The binder covered a surface of Glossina palmitoyl-protein thioesterase 1 made of exposed strands, with hydrophobic side chains on the strand faces and helices and lysine-bearing loops around them. Every binding effect described here was predicted from modelled structures, and none was measured.

Target sequence: MLLKILNCFFWIFFWNTYTDAAKYPVVLWHGMGDTCCFPFSLGSITNLLETELNNTYVKSLEIGGNIVTDYESGFFMHPNKQVEYVCQELAKDKKLSEGYNAIGFSQGGQFLRAVAQRCPQPPMKVLISLGGQHQGVFGLPKCPSLKLHTCEYIRRLLNYAAYEEWAQQVSVQATYWHDPFQEYKYKAHSTFLADINNEVFSNGLYVDNLKKLDKNGR

Starting minibinder, 63 residues: DDDWERFVIVFPFDPFDDDFRLDDFNIDVDVWVNNDDDDDDVEVRTFRYVHGGYLVIIIEIRR

Structure prediction before any mutation:
């Protein structure tokens, strides 16, 4: 009787401990004109998440392995190349091998969606997109608080020539430009967004690994 | 302290910055879940409020 009671207690205690096991790590991808590690943006968010999540591993993505390349890539490195780089970096990180949650800010939202669709390993369990341009943009908001002329140049360029082939190759924002009055041009010339939205005529090679929840979280 | 996983995301919220788009309080939050999890009943809820010059967004996930 006593031994059976102790054994039952052991199973209850072990089960409770097991169900309270560590949470998945978190991967962050920043928006246009930001970088992984600015103290007033992703750096503050990273510290807050680690504090609130019991020192959960948080990886803030840095394209090209340095701050300068990371900043410039948000404007000038084609999203297909950025996604490929991130897929390789996530596959190398053994802390992510059991799965991870992802949080994307602005264009980081749709970039992470492309990561999950194209790179099923390590598995992205949940994607949270904050202000992601999943249906594209037509017009850009004002540039971030950083006083850089690059963002203003890109904004003026896109208002003029987003669907031109040369703009698609040099401007990240052109690749998710979506003029609601020119759906034909969008589907024919978008080199990124139309593809990850399954809006291209080509043979879809992607496996849709993600299900979007409705506004009720279902 | 529940079975909810909580993400707290904090933005600067300056009502005197005329270029501050996040002061709309209506930033879109979209959520996707892994399609390969064939038995997950995932719930997500979001809360947002302003505190001390910051917009605070709380996202809670339960599997």
């Amino acid at each position: 009787m006593l031994l059976k009671i102790l054994n039952c207690f052991f199973w209850i205690f072990f089960w409770n401990t097991y169900t309270d096991a560590a949470k998945y790590p978190v991967v962050l991808w920043h928006g246009m004109g930001d970088t992984c590690c600015f103290p007033f943006s992703l750096g503050s968010i990273t510290n807050l998440l680690e504090t609130e999540l019991n020192n959960t591993y948080v990886k803030s993505l840095e394209i090209g392995g340095n701050i300068v390349t990371d900043y410039e890539s948000g404007f000038f490195m084609h999203p297909n190349k950025q996604v490929e780089y991130v897929c390789q970096e996530l596959a190398k990180d053994k802390k992510l091998s059991e799965g991870y949650n992802a949080i994307g800010f602005s264009q980081g939202g749709q970039f992470l969606r492309a990561v999950a669709q194209r790179c099923p390993q390590p598995p992205m369990k949940v994607l949270i997109s904050l202000g992601g341009q999943h249906q594209g943009v037509f017009g850009l908001p004002k540039c971030p608080s950083l006083k850089l002329h690059t963002c203003e140049y890109i904004r003026r360029l896109l208002n003029y020539a987003a669907y031109e082939e040369w703009a698609q190759q040099v401007s990240v924002q052109a690749t998710y430009w979506h003029d609601p009055f020119q759906e034909y041009k969008y589907k024919a010339h978008s080199t990124f967004l139309a593809d990850i939205n399954n809006e291209v005529f080509s043979n879809g090679l992607y496996v849709d690994n993600l299900k979007k929840l409705d506004k009720n979280g279902r | 302290d529940d079975d909810w996983e909580r993400f707290v995301i904090v933005f600067p919220f300056d009502p005197f910055d005329d270029d501050f788009r996040l002061d709309d309080f209506n930033i879109d939050v979209d959520v996707w879940v892994n399609n390969d999890d064939d038995d997950d009943d995932v719930e997500v809820r979001t809360f947002r409020y302003v505190h001390g010059g910051y917009l605070v967004i709380i996202i809670e996930i339960r599997r």

In the starting model, the binder's second strand paired with the target's V126–L130 strand, while its first and fourth strands lay against target side chains such as F105, I128 and L130. Each variant was built on the working design, the best one found up to that point. All substitutions refer to the binder.

The first variant combined D30E, W32L and N34S, and predicted binding was greatly reduced. No reliable pose emerged. The original residues had made backbone hydrogen bonds to target S129, L127 and K125, respectively, and binder W32 had also packed against target R113, L127 and H134. Leucine offers less surface than tryptophan, a plausible cost, though the three substitutions were not separated.

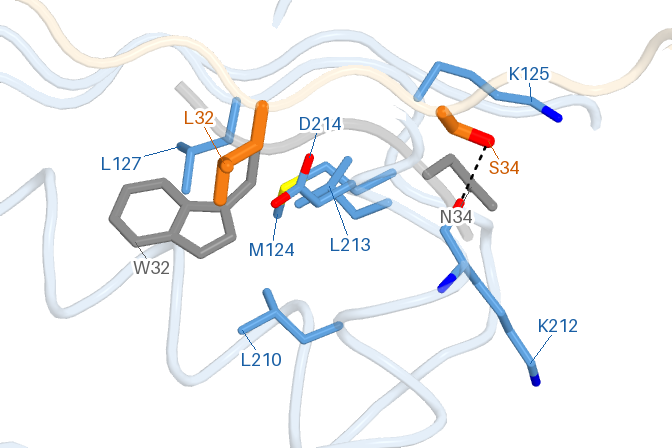
W32L and N34S near target K125, L127 and K212, with old side chains gray, new ones orange and target residues blue. Dashes in these pictures mark polar contacts in a single prediction; the description keeps to bonds found in a majority of the models.

With E5Y, V8F and N35A, the modelled interface deteriorated severely, and the binder could not be placed with confidence. Binder E5 had hydrogen-bonded to target N101, N35 had grazed target K211, and V8 had no consistent partner. These modest contacts did not explain so large a loss.

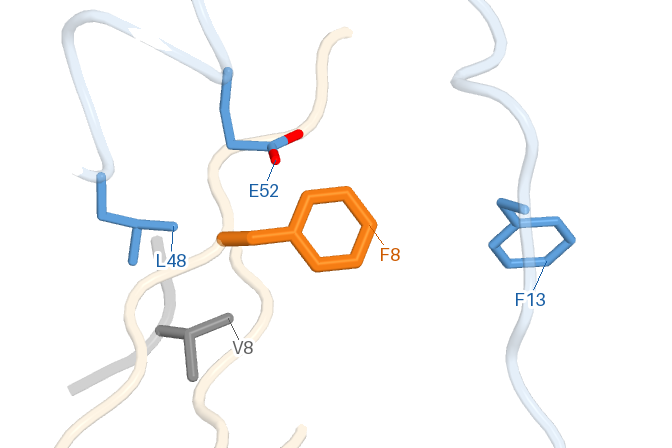
V8F with target F13, L48 and E52.

N34R and I59V together were predicted to strengthen binding, and both entered the working design. The pose shifted. Binder R34 kept the backbone hydrogen bond to target K125, gave up a hydrogen bond to target M124, and extended its packing to target P123 and K212. Its long aliphatic stem may have compensated for placing a positive charge near lysines. Binder V59 packed against target I128, as isoleucine had.

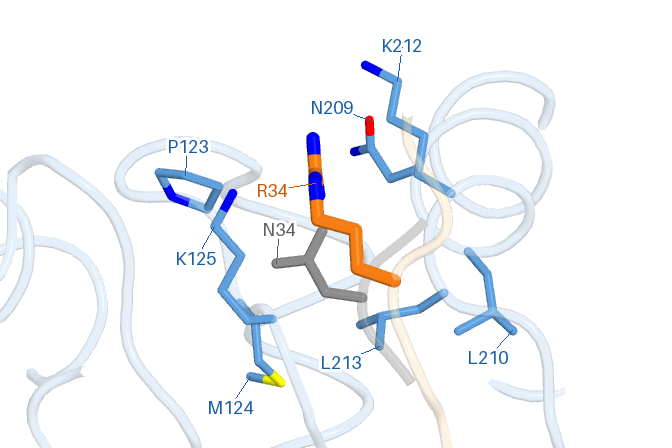
N34R beside target P123, M124, K125 and K212.

Next came V10P, F11I, F20Q and I27L, which improved predicted binding and were all carried forward. The substituted residues actually lost contacts: binder position 10 left target W11, position 27 left target F40, and position 11 exchanged broad aromatic packing for a light touch on target L130. Position 20 remained out of contact. Elsewhere, binder I9 reached target F105 and binder D19 formed a salt bridge with target K142, so the benefit may have been indirect.

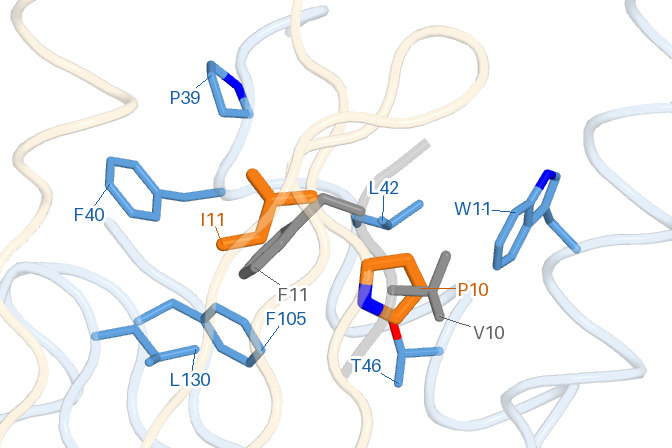
F11I and V10P with target W11, P39, F40, F105 and L130.

D28P, D38P and L55V left predicted binding essentially unchanged, and the working design stayed as it was. Binder P28 preserved the backbone hydrogen bond to target G131, presumably through its carbonyl, since proline has no amide hydrogen. Positions 38 and 55 had no regular contacts. The pose shifted, and the salt bridge from binder D19 disappeared at no evident net cost.

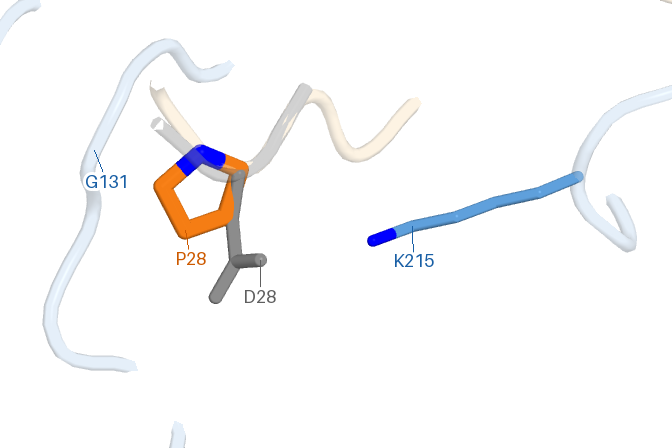
D28P near target G131 and K215.

The variant carrying F7M, P12K, V59L and R63W was predicted to be very harmful and gave no dependable pose. Binder F7 and V59 had both packed against target I128, with F7 also covering target N101. R63 had been marginal and P12 out of contact. Reshaping two side chains around the same isoleucine may have spoiled the fit.

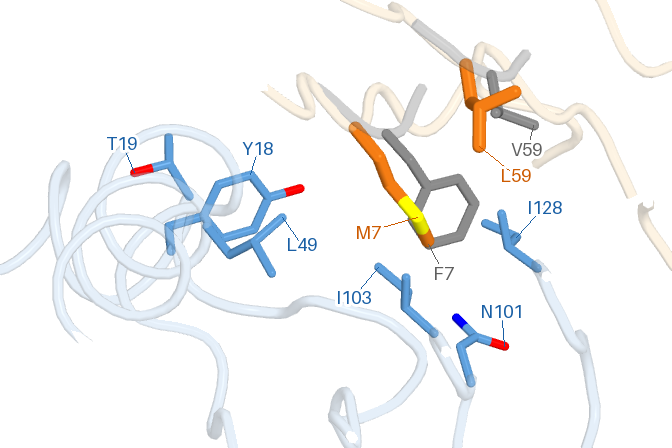
F7M and V59L around target N101, I103 and I128.

Pairing D18P with D28P was predicted to be harmless but no improvement, so neither was kept. Binder position 18 stayed clear of the target, and P28 again held the backbone bond to target G131. The aspartate side chain at 28 therefore appeared dispensable.

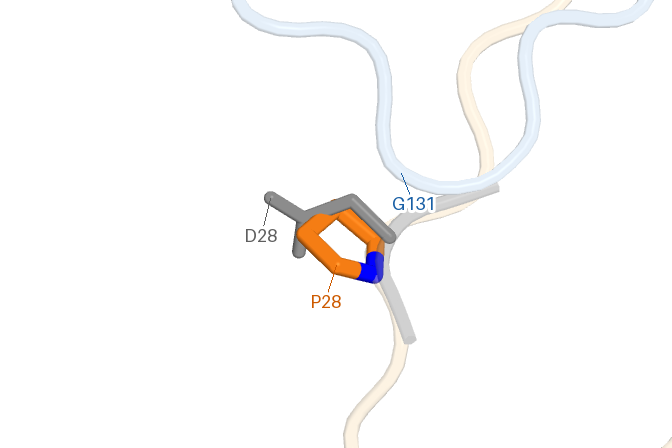
D28P next to target G131.

V29A, W32I, D36L and I58S were expected to reduce affinity sharply, and the resulting pose was unreliable. Binder V29 had covered target L130, while W32 had spread across target R113, L127, H134 and L213–K215. D36 and I58 had made little or no contact. Both variants that replaced the tryptophan with a smaller side chain lost a dependable pose, suggesting an anchoring role, although neither isolated it.

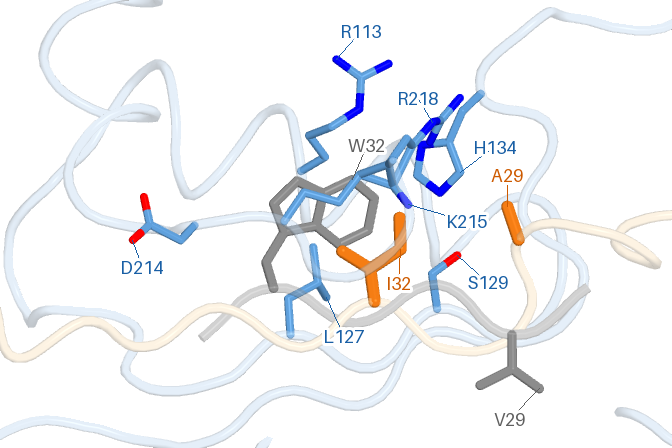
W32I and V29A, laid onto the earlier design's pose, with target R113, L127, S129 and H134.

Predicted binding was reduced by P10F and I11H. Binder F10 found new packing against target W11 and F14, but H11 lost the light contact with target L130, and binder I9 came away from target F105. The new aromatic contacts apparently did not make up for looser packing over the target's strands.

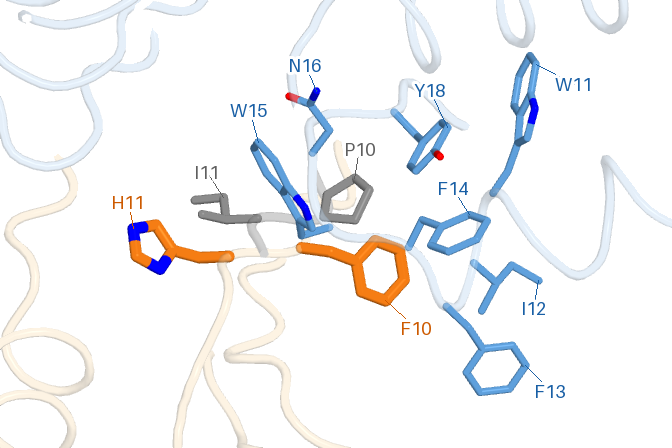
P10F and I11H near target W11, F13 and F14.

The modelled interface deteriorated markedly with E5D, D19W, V29M and D36Q. Binder W19 could not keep the salt bridge to target K142, and binder N35 lost a backbone hydrogen bond to target K212. M29 still packed against target L130, and the contacts at positions 5 and 36 were slight at most. Since the salt bridge had been lost harmlessly before, it was unlikely to be the whole explanation.

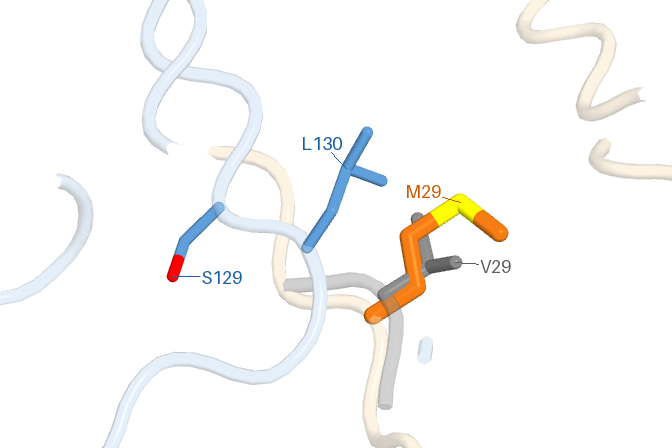
V29M beside target S129 and L130.

R6W, P10A, D28L and V44A were predicted to weaken binding substantially. Binder W6 gained packing on target Y18, A10 brushed target I45 and L48, and L28 and A44 kept their contacts with target G131 and N216. However, the pose shifted and binder I57 left target L130. These local changes did not clearly account for the size of the drop.

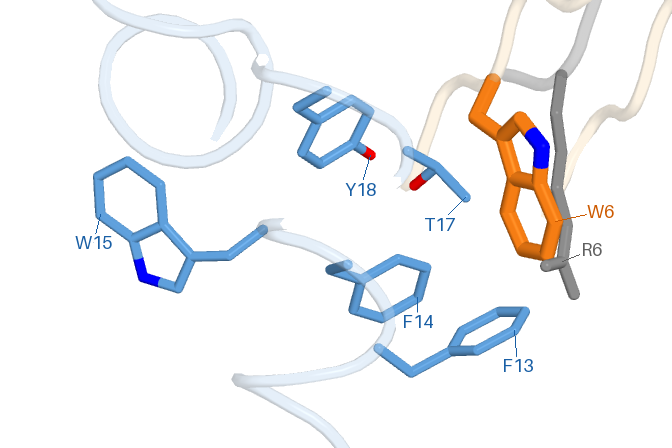
R6W with target F14, T17 and Y18.

The combination of E5Q, R6Y and R34P was predicted to be harmful. Binder P34 still packed against target K125 but lost the backbone hydrogen bond to it, consistent with proline's missing amide hydrogen. Neighbouring binder N35 also lost its backbone bond to target K212. Positions 5 and 6 remained peripheral, and new packing elsewhere, including binder Y54 on target L48, did not offset the apparent fraying of the strand pairing.

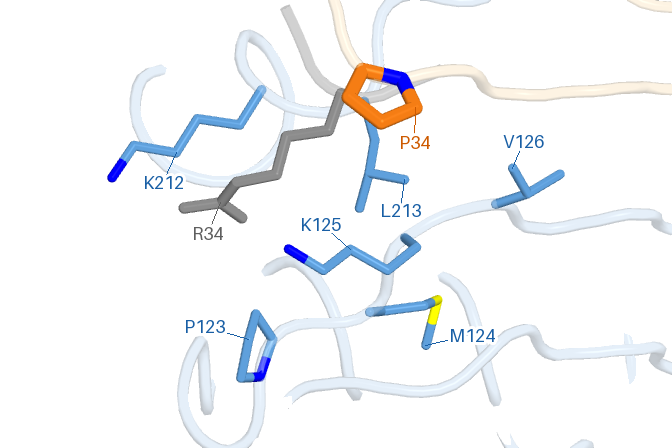
R34P beside target P123, K125, V126 and K212.

After R6I and L27V, predicted binding was about the same, and the working design was retained. Binder I6 packed against target T19, whereas arginine had only skimmed target T17. The shorter V27 kept target L130 but no longer reached G131. These small changes may have cancelled, or simply mattered little.

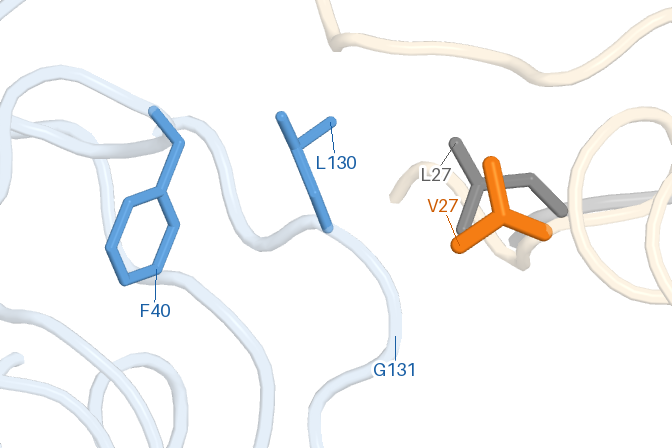
L27V with target F40, L130 and G131.

D24A, H51K and L55V were expected to enhance affinity, and this variant became the working design. None of the new side chains touched the target consistently, and binder H51 had only grazed target N7. The pose shifted, bringing binder Y54 onto target L48 and taking binder I57 off target L130. The effect was probably indirect, perhaps through how the binder sat on the surface. L55V had also appeared in a neutral variant, so it could not be credited alone.

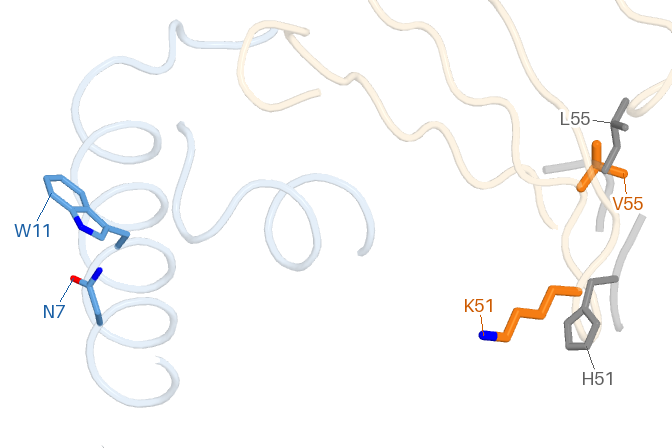
H51K and L55V with target N7 and W11.

For D23M, L27I, D30E and D41E, predicted binding was effectively unchanged, and none was adopted. In this working design, binder D23 formed the salt bridge to target K142, which methionine removed. I27 packed more fully on target L130 and G131, and position 41 stayed out of contact. Binder E30 kept the backbone bond to target S129 while switching its salt bridge from target K212 to K215, suggesting that either acid could suit this lysine-rich spot.

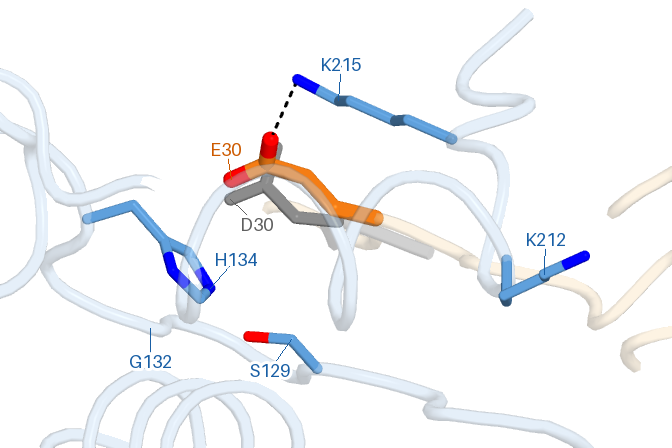
D30E among target S129, H134, K212 and K215.

Q20L, D23T and Y54F were predicted to weaken binding. Binder T23 lost the salt bridge to target K142, and F54 lost the packing on target L48, although binder I57 returned to target L130. Position 20 still made no contact. Because the preceding variant had tolerated losing that salt bridge, the tyrosine was a reasonable suspect, though an unconfirmed one.

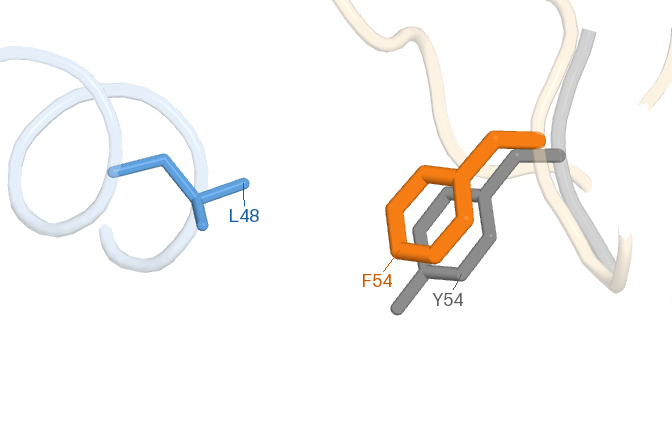
Y54F next to target L48.

With F13Q and V31A, predicted binding was strongly reduced. The binder adopted a different pose, and position 31 lost its backbone hydrogen bond to target L213. Binder position 13 had no steady contact before or after. Alanine can make the same backbone bond but favors strands less than valine, so the loss may have reflected a less stable strand or binder core.

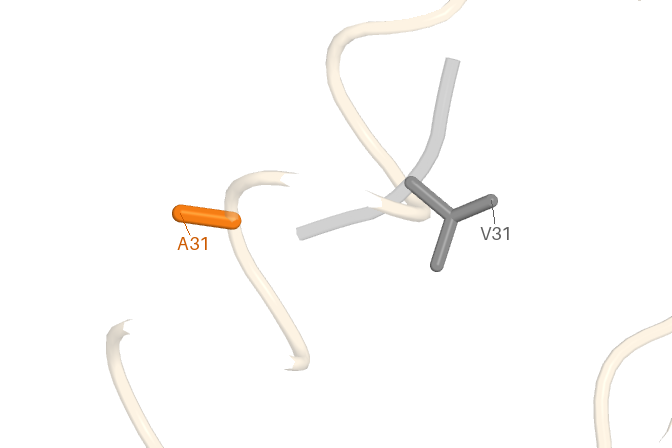
V31A, with the old binder laid onto the variant's pose and no target residue close enough to be drawn.

P10S, P12E and E43I caused the modelled interface to deteriorate. In the working design, binder P10 and P12 had come to rest against target L48 and I45, and neither polar replacement kept its contact. The pose shifted, with binder F7 leaving target V126 and binder I9 leaving target I103 and F105. Position 43 lost only a faint contact with target N216. The prolines probably supplied both nonpolar surface and a backbone shape that seated the first strand.

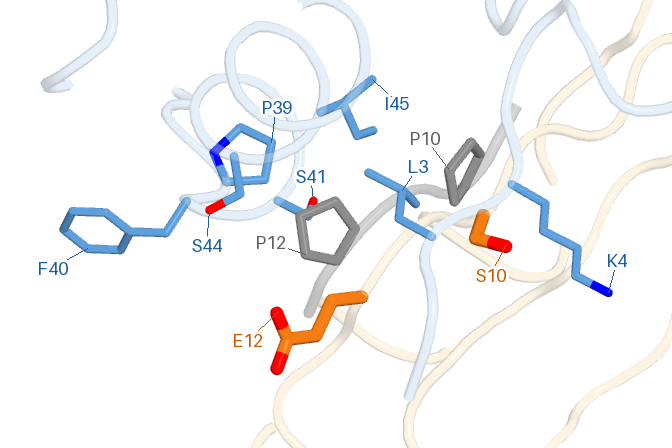
P10S and P12E near target F40, S44 and I45.

The best design overall was the working design established by D24A, H51K and L55V, which also carried N34R, I59V, V10P, F11I, F20Q and I27L. Its predicted binding was far better than that of the start, and its interface was modelled with confidence.

Final sequence: DDDWERFVIPIPFDPFDDDQRLDAFNLDVDVWVRNDDDDDDVEVRTFRYVKGGYVVIIVEIRR

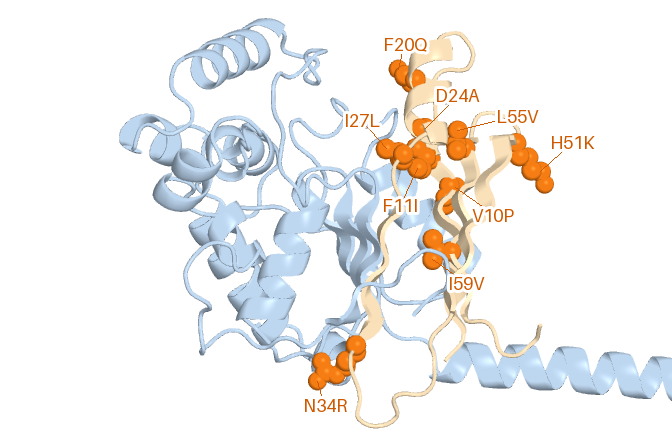
The whole final complex, with the target pale blue, the binder pale orange and side chains that differ from the start as orange spheres.

Against this target, the predictions favor a binder strand spanning positions 28–35 that hydrogen-bonds through its backbone to target G131, S129, L127 and K125 and to the N209–L213 segment. Along it, they favor valine at 29, 31 and 33, an acid at 30 near the target's lysines, a large aromatic at 32 against target R113, L127 and H134, and a long side chain with a free backbone amide at 34.

Hydrophobic packing completed the modelled interface. Binder F7, I9, V59 and I61 covered the patch formed by target I103, F105, V126, I128 and L130, while binder V42 and V44 met target L213. Binder P10, P12 and Y54 rested on the helix bearing target I45 and L48. The salt bridge to target K142 appeared optional, and binder positions 27 and 28 allowed some variety.

The predictions argue against shrinking binder W32 or V31, placing proline at 34, putting polar residues at 10 and 12, or adding peripheral aromatic contacts at the expense of central packing. Because substitutions were always made in groups, these preferences remain inferences about individual positions.